A nanobody against a rubrerythrin domain

How can one binder cover greasy side chains, satisfy the charges beside them and hold a loop as well? That is the problem posed by this site on a rubrerythrin diiron-binding domain-containing protein from Bacillaceae, where helices mix hydrophobic and charged residues and an adjoining loop exposes backbone groups.

Target sequence: MDVLTQVELHQLEELLRSEHAAAAKFRMYADYSSDQGVKKLCEQLADRHREHFIALMRQLPKSDTRIQ

Starting nanobody: QVQLQESGGGLVAAGGSLRLSCAASGNIFGIRLMGWYRQAPGKERELVASILLDFYINYADSVKGRFTISRDNAKNTVYLAMASLKPEDTAVYYCAAGNAGGADDLDNLAGEFEYWGQGTQVTVSS

Backbone model:
């Protein structure tokens, strides 16, 4: 997908913010957990949100000419 | 295309504070990554801090806890608040900026910087 509208670009940036916040939240929960099962689950969830963040980064245009 | 203008450098005593500013102008719509590099005499330029959008932040280990990067949501201006300054922080500080679209190594965004300022001198006296 090489062309995004201004609305789509804004939505993508808000999704990036949301995924970053979720990853940070689950990282914090893992750090505070004493139960190893809960700790591992929270670490996995944090990693998945980071993967989503990277996937969304791929959708950001490299050039202003790809934005409508 | 994009111009970066640093300000706020100067001479300060050890333990003191400075706040650097960098304003971006020109075709700035696609600028998502901003940051600060520094280069001391006889040394290689090094990344000090970066901010992607206004929330994804990285610092060099040597400045963590002492320096704070921030970015104004309404302005294309990035800031570096420097506290507890040491003589080792003496360097020319460069603002840098880039698009970062498609970046997939969030731990190493150095290759995503496209634009550079002229630099501002920071000198920390002992």
């Amino acid at each position: 997908m090489d062309v995004l509208t201004q609305v789509e670009l804004h939505q993508l940036e808000e999704l990036l913010r949301s995924e970053h916040a979720a990853a940070a939240k689950f990282r914090m929960y893992a750090d505070y957990s004493s139960d190893q099962g809960v700790k591992k689950l929270c670490e996995q969830l944090a990693d998945r949100h980071r993967e989503h963040f990277i996937a969304l980064m791929r959708q950001l245009p490299k050039s202003d000419t790809r934005i409508q | 295309q994009v111009q970066l203008q640093e300000s706020g450098g100067g001479l300060v005593a050890a333990g003191g504070s400075l706040r650097l500013s960098c304003a971006a102008s020109g075709n700035i719509f696609g600028i998502r990554l901003m940051g600060w590099y520094r280069q001391a005499p006889g040394k290689e330029r090094e990344l000090v801090a970066s901010i992607l959008l206004d929330f994804y932040i990285n610092y060099a280990d040597s400045v963590k806890g002492r320096f704070t990067i921030s970015r104004d949501n309404a302005k294309n201006t990035v800031y570096l608040a420097m506290a507890s300054l040491k003589p080792e922080d003496t360097a020319v500080y460069y603002c840098a900026a880039g698009n970062a679209g498609g970046a997939d190594d969030l731990d190493n965004l150095a290759g995503e910087f496209e634009y550079w300022g002229q630099g501002t001198q920071v000198t920390v006296s002992s």

Numbering runs sequentially along each chain, without an antibody scheme. All structures and binding outcomes here are computed, and none has been checked by experiment. Each mutant is made from, and compared with, the best binder so far, called the working design. Mutations are always in the binder.

Mutant 1. What happens with glutamate in place of Phe29 and tyrosine in place of Gly102? Phe29, in CDR1, packs against the target's Gln6, Leu9, Asp64 and Ile67; Gly102, in CDR3, shares a backbone hydrogen bond with its Met57. Result: The mutant is expected to be a weaker binder and is dropped. Glu29 finds no lasting partner, and Tyr102 lies against the target's Lys62, which probably cannot repay the lost packing and hydrogen bonding.

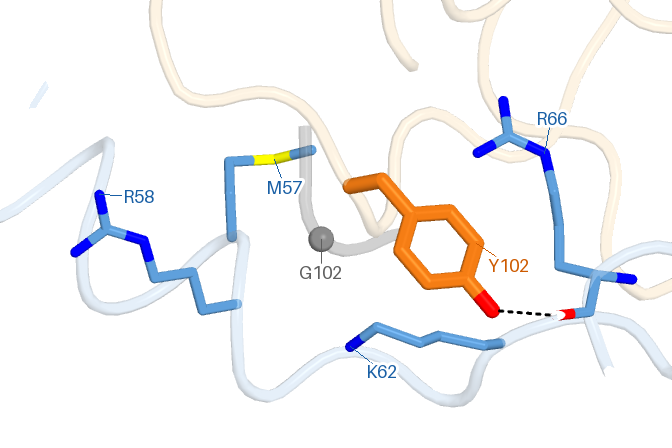
Tyrosine in place of Gly102 near the target's Met57 and Lys62, with old side chains gray, new ones orange and target residues blue. Each close-up shows one of several predicted models, with close polar atoms joined by dashes; the text goes by what most predictions agree on, which may be fewer bonds.

Mutant 2. How does the binder take tyrosine in place of Leu52 and methionine in place of Gly101? Leu52, in CDR2, touches the target's Phe53 and Met57, while the Gly101 backbone hydrogen-bonds to its Lys62. Result: Binding is predicted to be weaker, and neither mutation stays. No reliable pose emerges, so crowding by the larger side chains is only a guess.

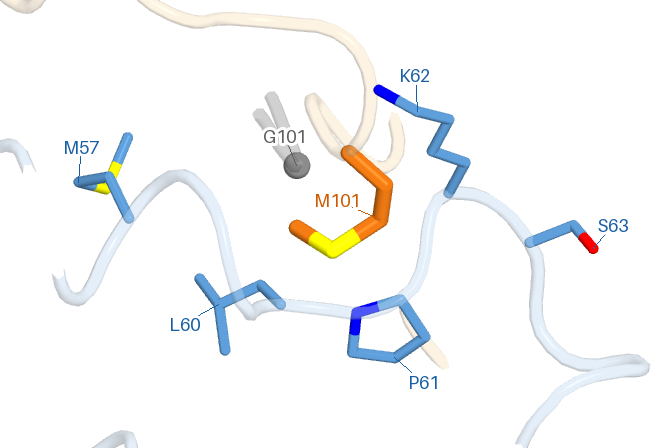
Methionine in place of Gly101, with the target's Met57 and Leu60 through Ser63.

Mutant 3. What of tyrosine in place of Phe29, lysine in place of both Leu52 and Leu53, and phenylalanine in place of Tyr56? On the target, Phe29 covers the Leu9 and Ile67 patch, Leu52 meets Phe53 and Met57, Leu53 meets Glu13 and Leu16, and Tyr56 contacts His20, Phe53 and Arg50. Result: These mutations are predicted to destabilize the complex greatly and are discarded. The binder cannot be placed with confidence; charges facing hydrophobic surface are a plausible cause.

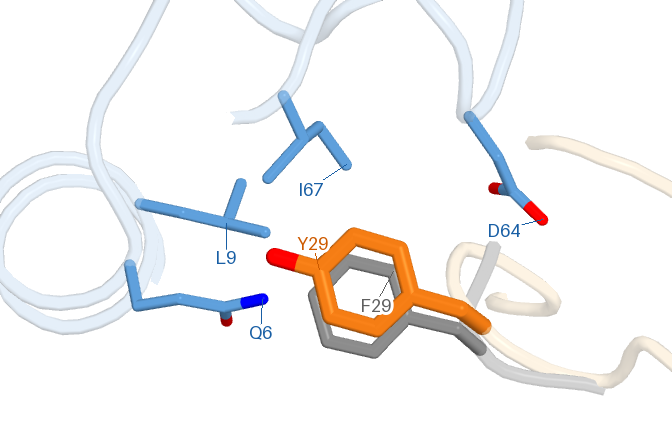
Tyrosine in place of Phe29, overlaid on the earlier pose, with the target's Gln6, Leu9, Asp64 and Ile67.

Mutant 4. What follows from tyrosine in place of Asp54 and tryptophan in place of Phe55? Asp54 forms a salt bridge with the target's Arg17, and Phe55 rests against its Leu16, Arg17, His20 and Phe53. Result: The mutant is predicted to bind more weakly, so the starting design remains. Its pose is uncertain, but tyrosine cannot supply the charge, and tryptophan may be too bulky.

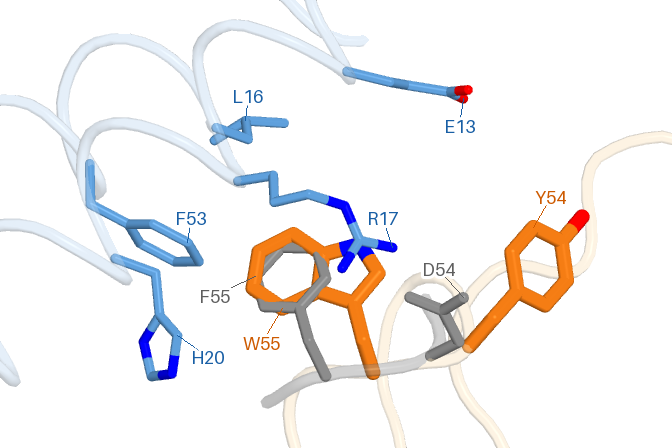
Tyrosine in place of Asp54 and tryptophan in place of Phe55, near the target's Leu16, Arg17 and His20.

Mutant 5. How does glutamate fare in place of both Tyr56 and Asn99? Tyr56 packs against the target's His20 and Phe53 and hydrogen-bonds to its Arg50; Asn99 bonds to the target backbone at Pro61 and Lys62. Result: A weaker binder is expected, and the pair is rejected. No dependable pose shows why, though glutamate offers neither a ring for packing nor an amide to donate hydrogen bonds.

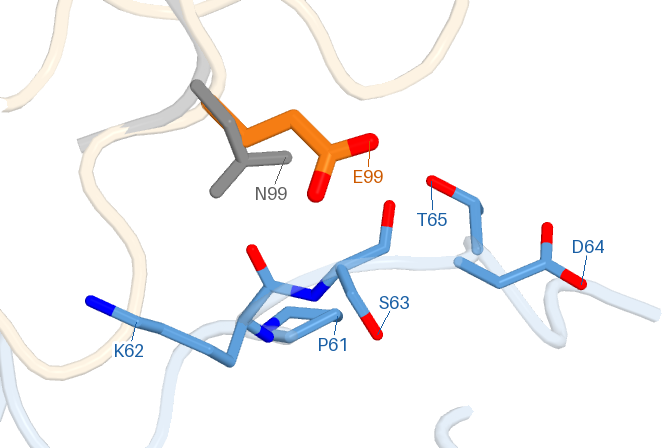
Glutamate in place of Asn99, beside the target's Pro61 through Thr65.

Mutant 6. What comes of tyrosine in place of Arg32 and threonine in place of Asp104? Arg32 touches the target's Leu60 and hydrogen-bonds to its Pro61 backbone, while Asp104 only grazes its Ile54. Result: The pair is predicted to stabilize the complex, and this becomes the working design. Tyr32 keeps those contacts and adds packing on Pro61, while Thr104 stays peripheral. The binder's Phe29 shifts toward the target's Pro61 and Ser63. A ring probably suits this nonpolar patch, although neither mutation is tested alone.

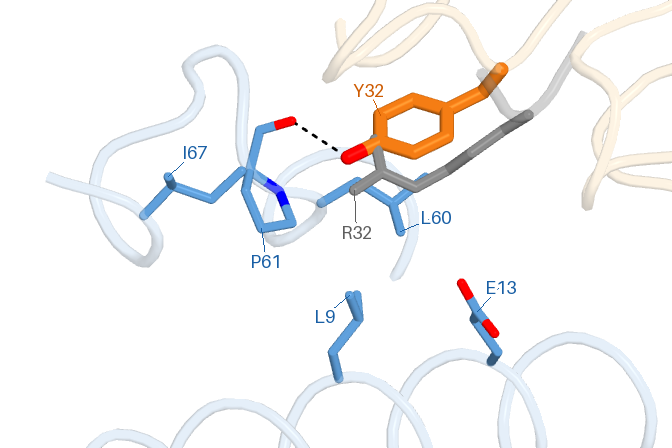
Tyrosine in place of Arg32, with the target's Leu9, Leu60, Pro61 and Ile67.

Mutant 7. What about isoleucine in place of Phe29, tryptophan in place of Tyr32, aspartate in place of Ala100 and serine in place of Leu106? On the target, Phe29 touches Pro61, Ser63 and Asp64, Tyr32 holds Leu60 and Pro61, Ala100 brushes Met57, and Leu106 covers Phe53 and Ile54. Result: Predicted binding is far weaker, and none is kept. Trp32 gains the target's Leu9 and Ser106 hydrogen-bonds to its Arg50, but Ile29 hardly makes contact. Lost packing at 29 and 106, or a charge beside the target's Met57, may outweigh those gains.

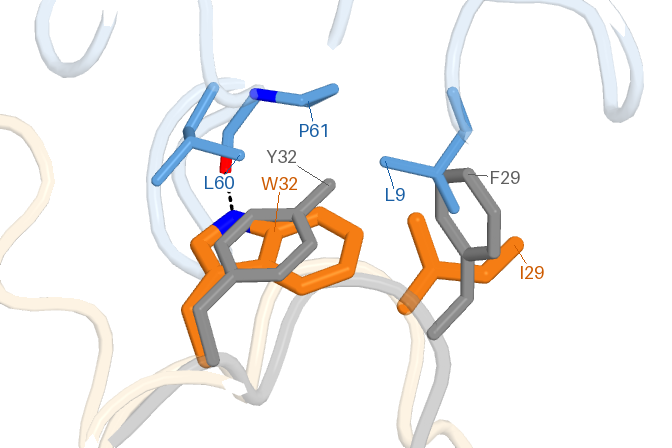
Isoleucine in place of Phe29 and tryptophan in place of Tyr32 near the target's Leu9, Leu60 and Pro61, with the old binder overlaid on the new pose.

Mutant 8. What do tryptophan in place of Tyr56 and serine in place of Leu106 do? Tyr56 contacts the target's His20, Phe53 and Arg50; Leu106 lies on its Phe53 and Ile54. Result: They are predicted to destabilize the complex and are set aside. Both keep their packing partners, but Trp56 hydrogen-bonds to the target's His20 instead of Arg50. Small, polar serine likely covers the hydrophobic surface less well.

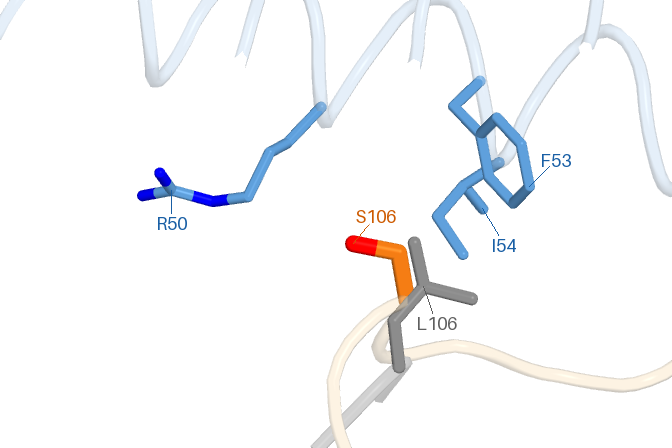
Serine in place of Leu106, with the target's Arg50, Phe53 and Ile54.

Mutant 9. How does CDR1 respond to lysine in place of Phe29 and leucine in place of Gly30? Phe29 lies along the target's Pro61, Ser63 and Asp64, and Gly30 skims its Pro61 and Lys62. Result: This mutant is predicted to bind more tightly and takes over as the working design. On the target, Lys29 packs against Asp64 and Ile67, and Leu30 against Pro61, Lys62 and Ser63. The binder's framework Lys75 also pairs with the target's Glu13. Broader coverage of the loop may explain the gain.

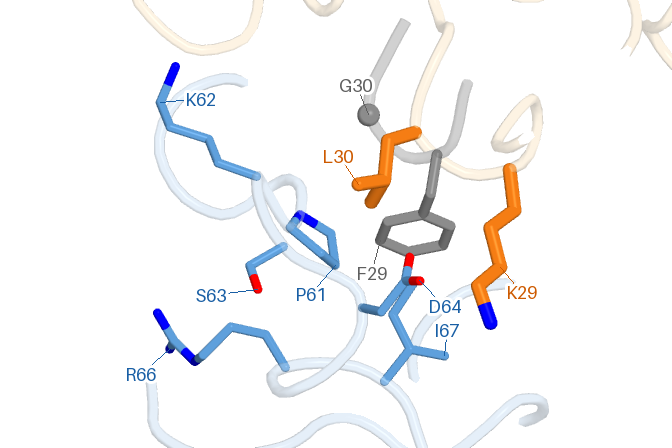
Lysine in place of Phe29 and leucine in place of Gly30, along the target's Pro61 through Asp64 and Ile67.

Mutant 10. What is the effect of asparagine in place of Leu53 and tyrosine in place of Asn99? Leu53 touches the target's Glu13 and Leu16; Asn99 bonds to its Pro61 backbone and leans on its Lys62. Result: The mutant is expected to be a much weaker binder and is abandoned. Asn53 loses the leucine's packing, and both Tyr99 and the binder's Tyr32 lack hydrogen bonds to Pro61. With the Lys75 salt bridge also gone, the grip seems to loosen on helix and loop alike.

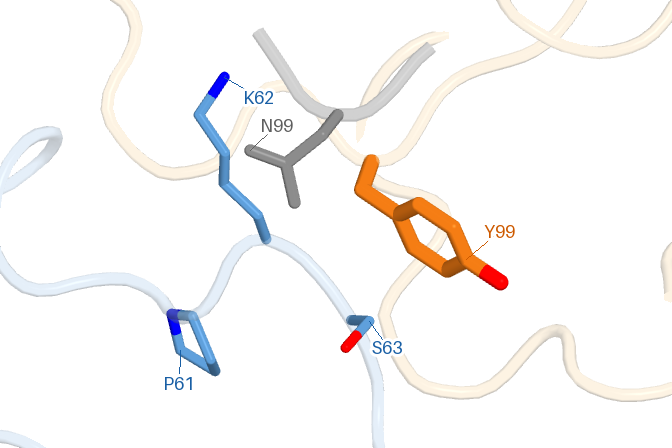
Tyrosine in place of Asn99, with the target's Pro61, Lys62 and Ser63.

Mutant 11. What happens with arginine in place of Tyr32 and valine in place of Asp107? Tyr32 holds the target's Leu60 and Pro61, and Asp107 forms a salt bridge with its Arg50. Result: Weaker binding is predicted, leaving the working design unchanged. Arg32 keeps those contacts and pairs with the target's Glu13, but Val107 has no steady partner, and the binder's Leu53 leaves the target's Leu16. The new salt bridge apparently fails to offset the losses.

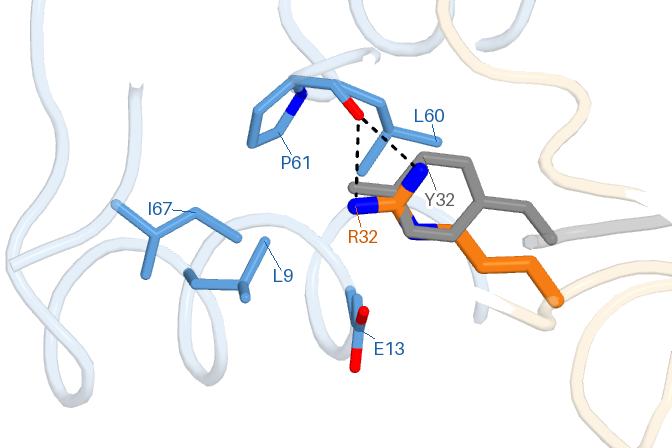
Arginine in place of Tyr32, with the target's Glu13, Leu60 and Pro61.

Mutant 12. How do phenylalanine in place of Tyr56 and valine in place of Ala103 fare? Tyr56 packs against the target's His20 and Phe53 and bonds to its Arg50; Ala103 grazes its Ile54 and Met57. Result: Predicted binding is essentially unchanged, and the mutant is not adopted. Phe56 keeps the ring contacts and Val103 packs against Met57, while the Arg50 hydrogen bond and the binder's Lys75 salt bridge lapse. The hydroxyl may be dispensable, or gains and losses may cancel.

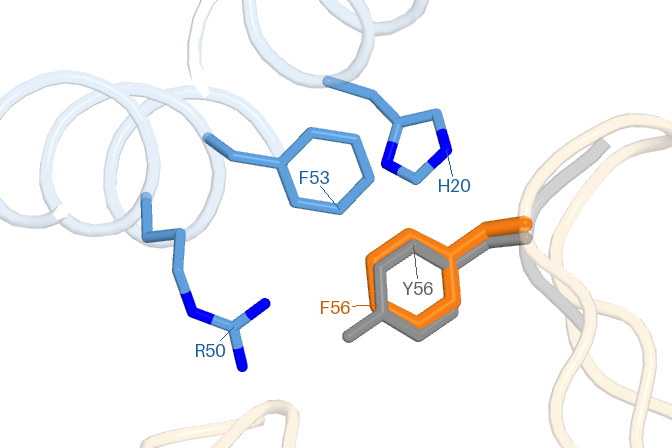
Phenylalanine in place of Tyr56, with the target's His20, Arg50 and Phe53.

Mutant 13. What of serine in place of Leu30 with arginine in place of Tyr32? Leu30 covers the target's Pro61, Lys62 and Ser63, and Tyr32 its Leu60 and Pro61. Result: The combination is predicted to destabilize the complex and is dropped. Ser30 makes no stable contact, and Arg32 pairs with the target's Glu13 but gives up packing on Pro61. The binder's Asn99 loses its hydrogen bond there too, suggesting a less secure loop.

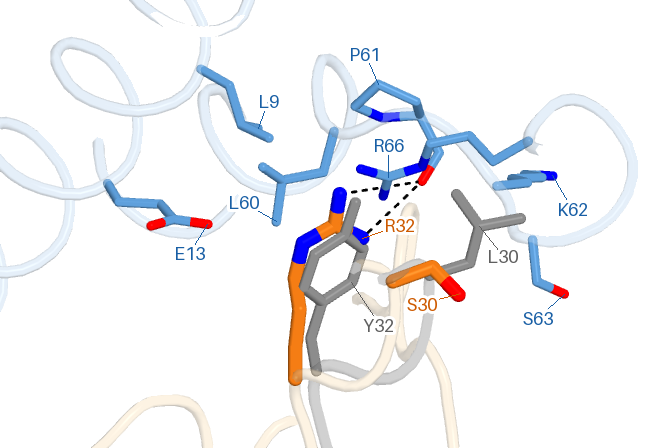
Serine in place of Leu30 and arginine in place of Tyr32, near the target's Glu13 and Leu60 through Ser63.

Mutant 14. And serine in place of Leu30 with valine in place of Ala103? Leu30 again starts on the target's Pro61 through Ser63, with Ala103 at the fringe of its Ile54 and Met57. Result: A stronger binder is expected, and it becomes the working design. Ser30 now hydrogen-bonds to the side chain and backbone of the target's Asp64, which the backbones of the binder's Ile28 and Lys29 also engage. Val103 packs against Met57. This network probably helps, but mutant 13 shows that serine does not guarantee it.

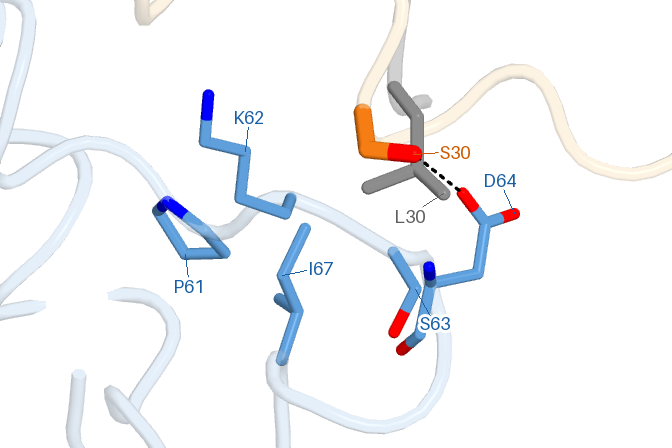
Serine in place of Leu30, with the target's Ser63, Asp64 and neighbors.

Mutant 15. What follows from serine in place of Lys29, arginine in place of both Tyr32 and Thr104, and valine in place of Gly101? On the target, Lys29 engages Asp64, Tyr32 holds Leu60 and Pro61, and Gly101 and Thr104 sit loosely near Arg58. Result: The mutant is predicted to bind far more weakly and is discarded. Ser29 bonds to Asp64, Arg32 keeps the tyrosine's partners, Val101 meets the target's Leu60 and Lys62, and Arg104 stays peripheral. The binder's Ser30 loses its bond to the Asp64 backbone, but the contacts hardly explain so large a drop.

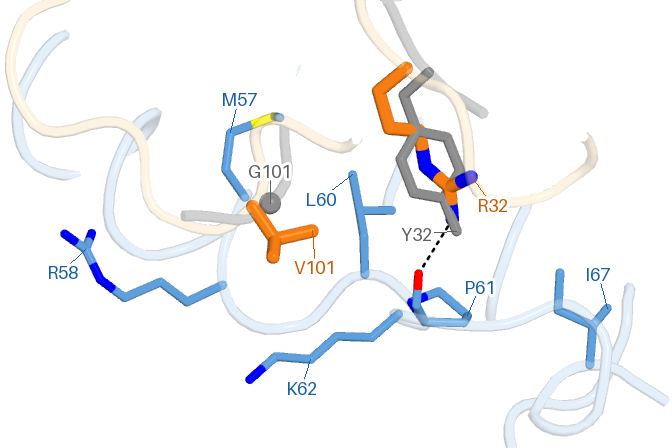
Arginine in place of Tyr32 and valine in place of Gly101, near the target's Leu60, Pro61 and Lys62.

Mutant 16. What about tyrosine in place of Asn27, isoleucine in place of Ala100, glutamate in place of Leu106 and glutamine in place of Asp107? On the target, Asn27 touches Asp64, Ala100 brushes Met57, Leu106 covers Arg50, Phe53 and Ile54, and Asp107 pairs with Arg50. Result: The complex is predicted to be much less stable, so none carries forward. Ile100 packs against Met57, and Glu106 takes over the salt bridge from position 107 but leaves Phe53 and Ile54. Tyr27, Ile28 and Lys29 in the binder all lose Asp64. Both ends of the interface probably suffer.

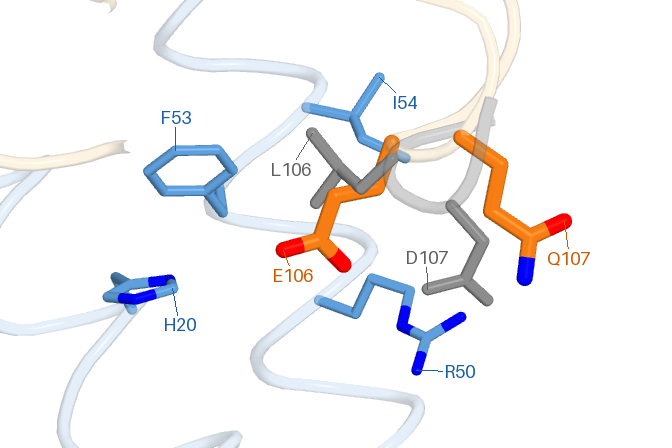
Glutamate in place of Leu106 and glutamine in place of Asp107, with the target's Arg50, Phe53 and Ile54.

Mutant 17. How does the binder take leucine in place of Tyr32 and aspartate in place of Leu52? Tyr32 touches the target's Leu60 and bonds to its Pro61 backbone; Leu52 rests on its Phe53 and Met57. Result: A far weaker binder is expected, and the working design stands. No trustworthy pose is found. Leucine's side chain cannot donate a hydrogen bond, and aspartate is likely costly against hydrophobic residues.

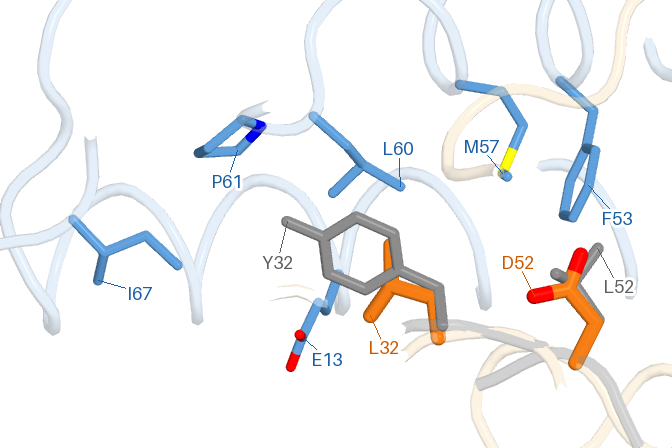
Leucine in place of Tyr32 and aspartate in place of Leu52, overlaid on the earlier pose, near the target's Phe53, Met57, Leu60 and Pro61.

Mutant 18. What comes of glutamine in place of Asn27, tryptophan in place of Tyr32, isoleucine in place of Leu52 and proline in place of Leu106? On the target, Asn27 touches Asp64, Tyr32 holds Leu60 and Pro61, Leu52 meets Phe53 and Met57, and Leu106 covers Arg50, Phe53 and Ile54. Result: Tighter binding is predicted, and all are kept. Trp32 retains the Pro61 hydrogen bond and spreads over the target's Leu9, Leu60, Pro61 and Ile67. Gln27 barely reaches Asp64, Ile52 keeps Met57, and Pro106 preserves the leucine's contacts. The binder's Asp105 now pairs with Arg50. The larger ring may contribute, though it also appears in mutant 7, and no mutation here is isolated.

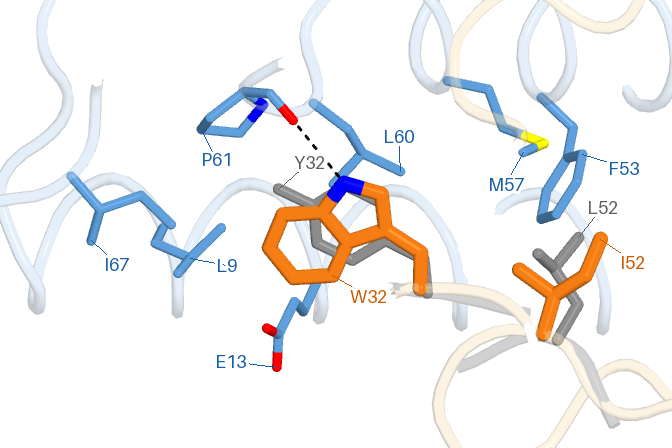
Tryptophan in place of Tyr32 and isoleucine in place of Leu52, near the target's Leu9, Met57, Leu60, Pro61 and Ile67.

Mutant 18 is the best design overall, predicted with a confident interface to bind far more tightly than the start. It carries Gln27, Lys29, Ser30, Trp32, Ile52, Val103, Thr104 and Pro106.

Final sequence: QVQLQESGGGLVAAGGSLRLSCAASGQIKSIWLMGWYRQAPGKERELVASIILDFYINYADSVKGRFTISRDNAKNTVYLAMASLKPEDTAVYYCAAGNAGGVTDPDNLAGEFEYWGQGTQVTVSS

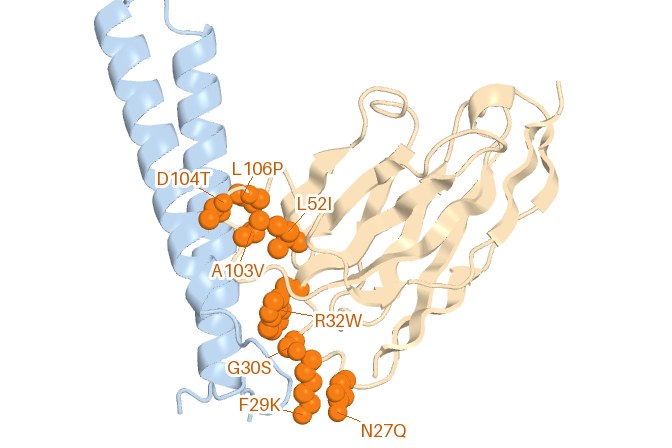
The final complex, with the target pale blue, the binder pale orange and side chains that differ from the start as orange spheres.

What does this target want from a binder? Along its loop, the predictions favor an aromatic hydrogen-bond donor at binder position 32, covering the target's Leu60 and bonding to its Pro61 backbone, supported by the binder's Asn99. The target's Asp64 is best served by the binder's Ser30 and the backbone of residues 28 to 30.

On the helices, the predictions favor nonpolar binder residues at 52, 53, 103 and 106 and rings at 55 and 56, together covering the target's Leu16, His20, Phe53, Ile54 and Met57. Charges complete the interface: the binder's Asp54 meets the target's Arg17, its Asp105 and Asp107 meet Arg50, and its Lys75 meets Glu13.

The predictions disfavor charged or polar replacements at binder positions 52, 53 and 106, removal of the acids at 54 and 107, and a return to arginine at 32. Because mutations always come in groups, these preferences are inferences, and a new salt bridge alone is no promise of tighter predicted binding.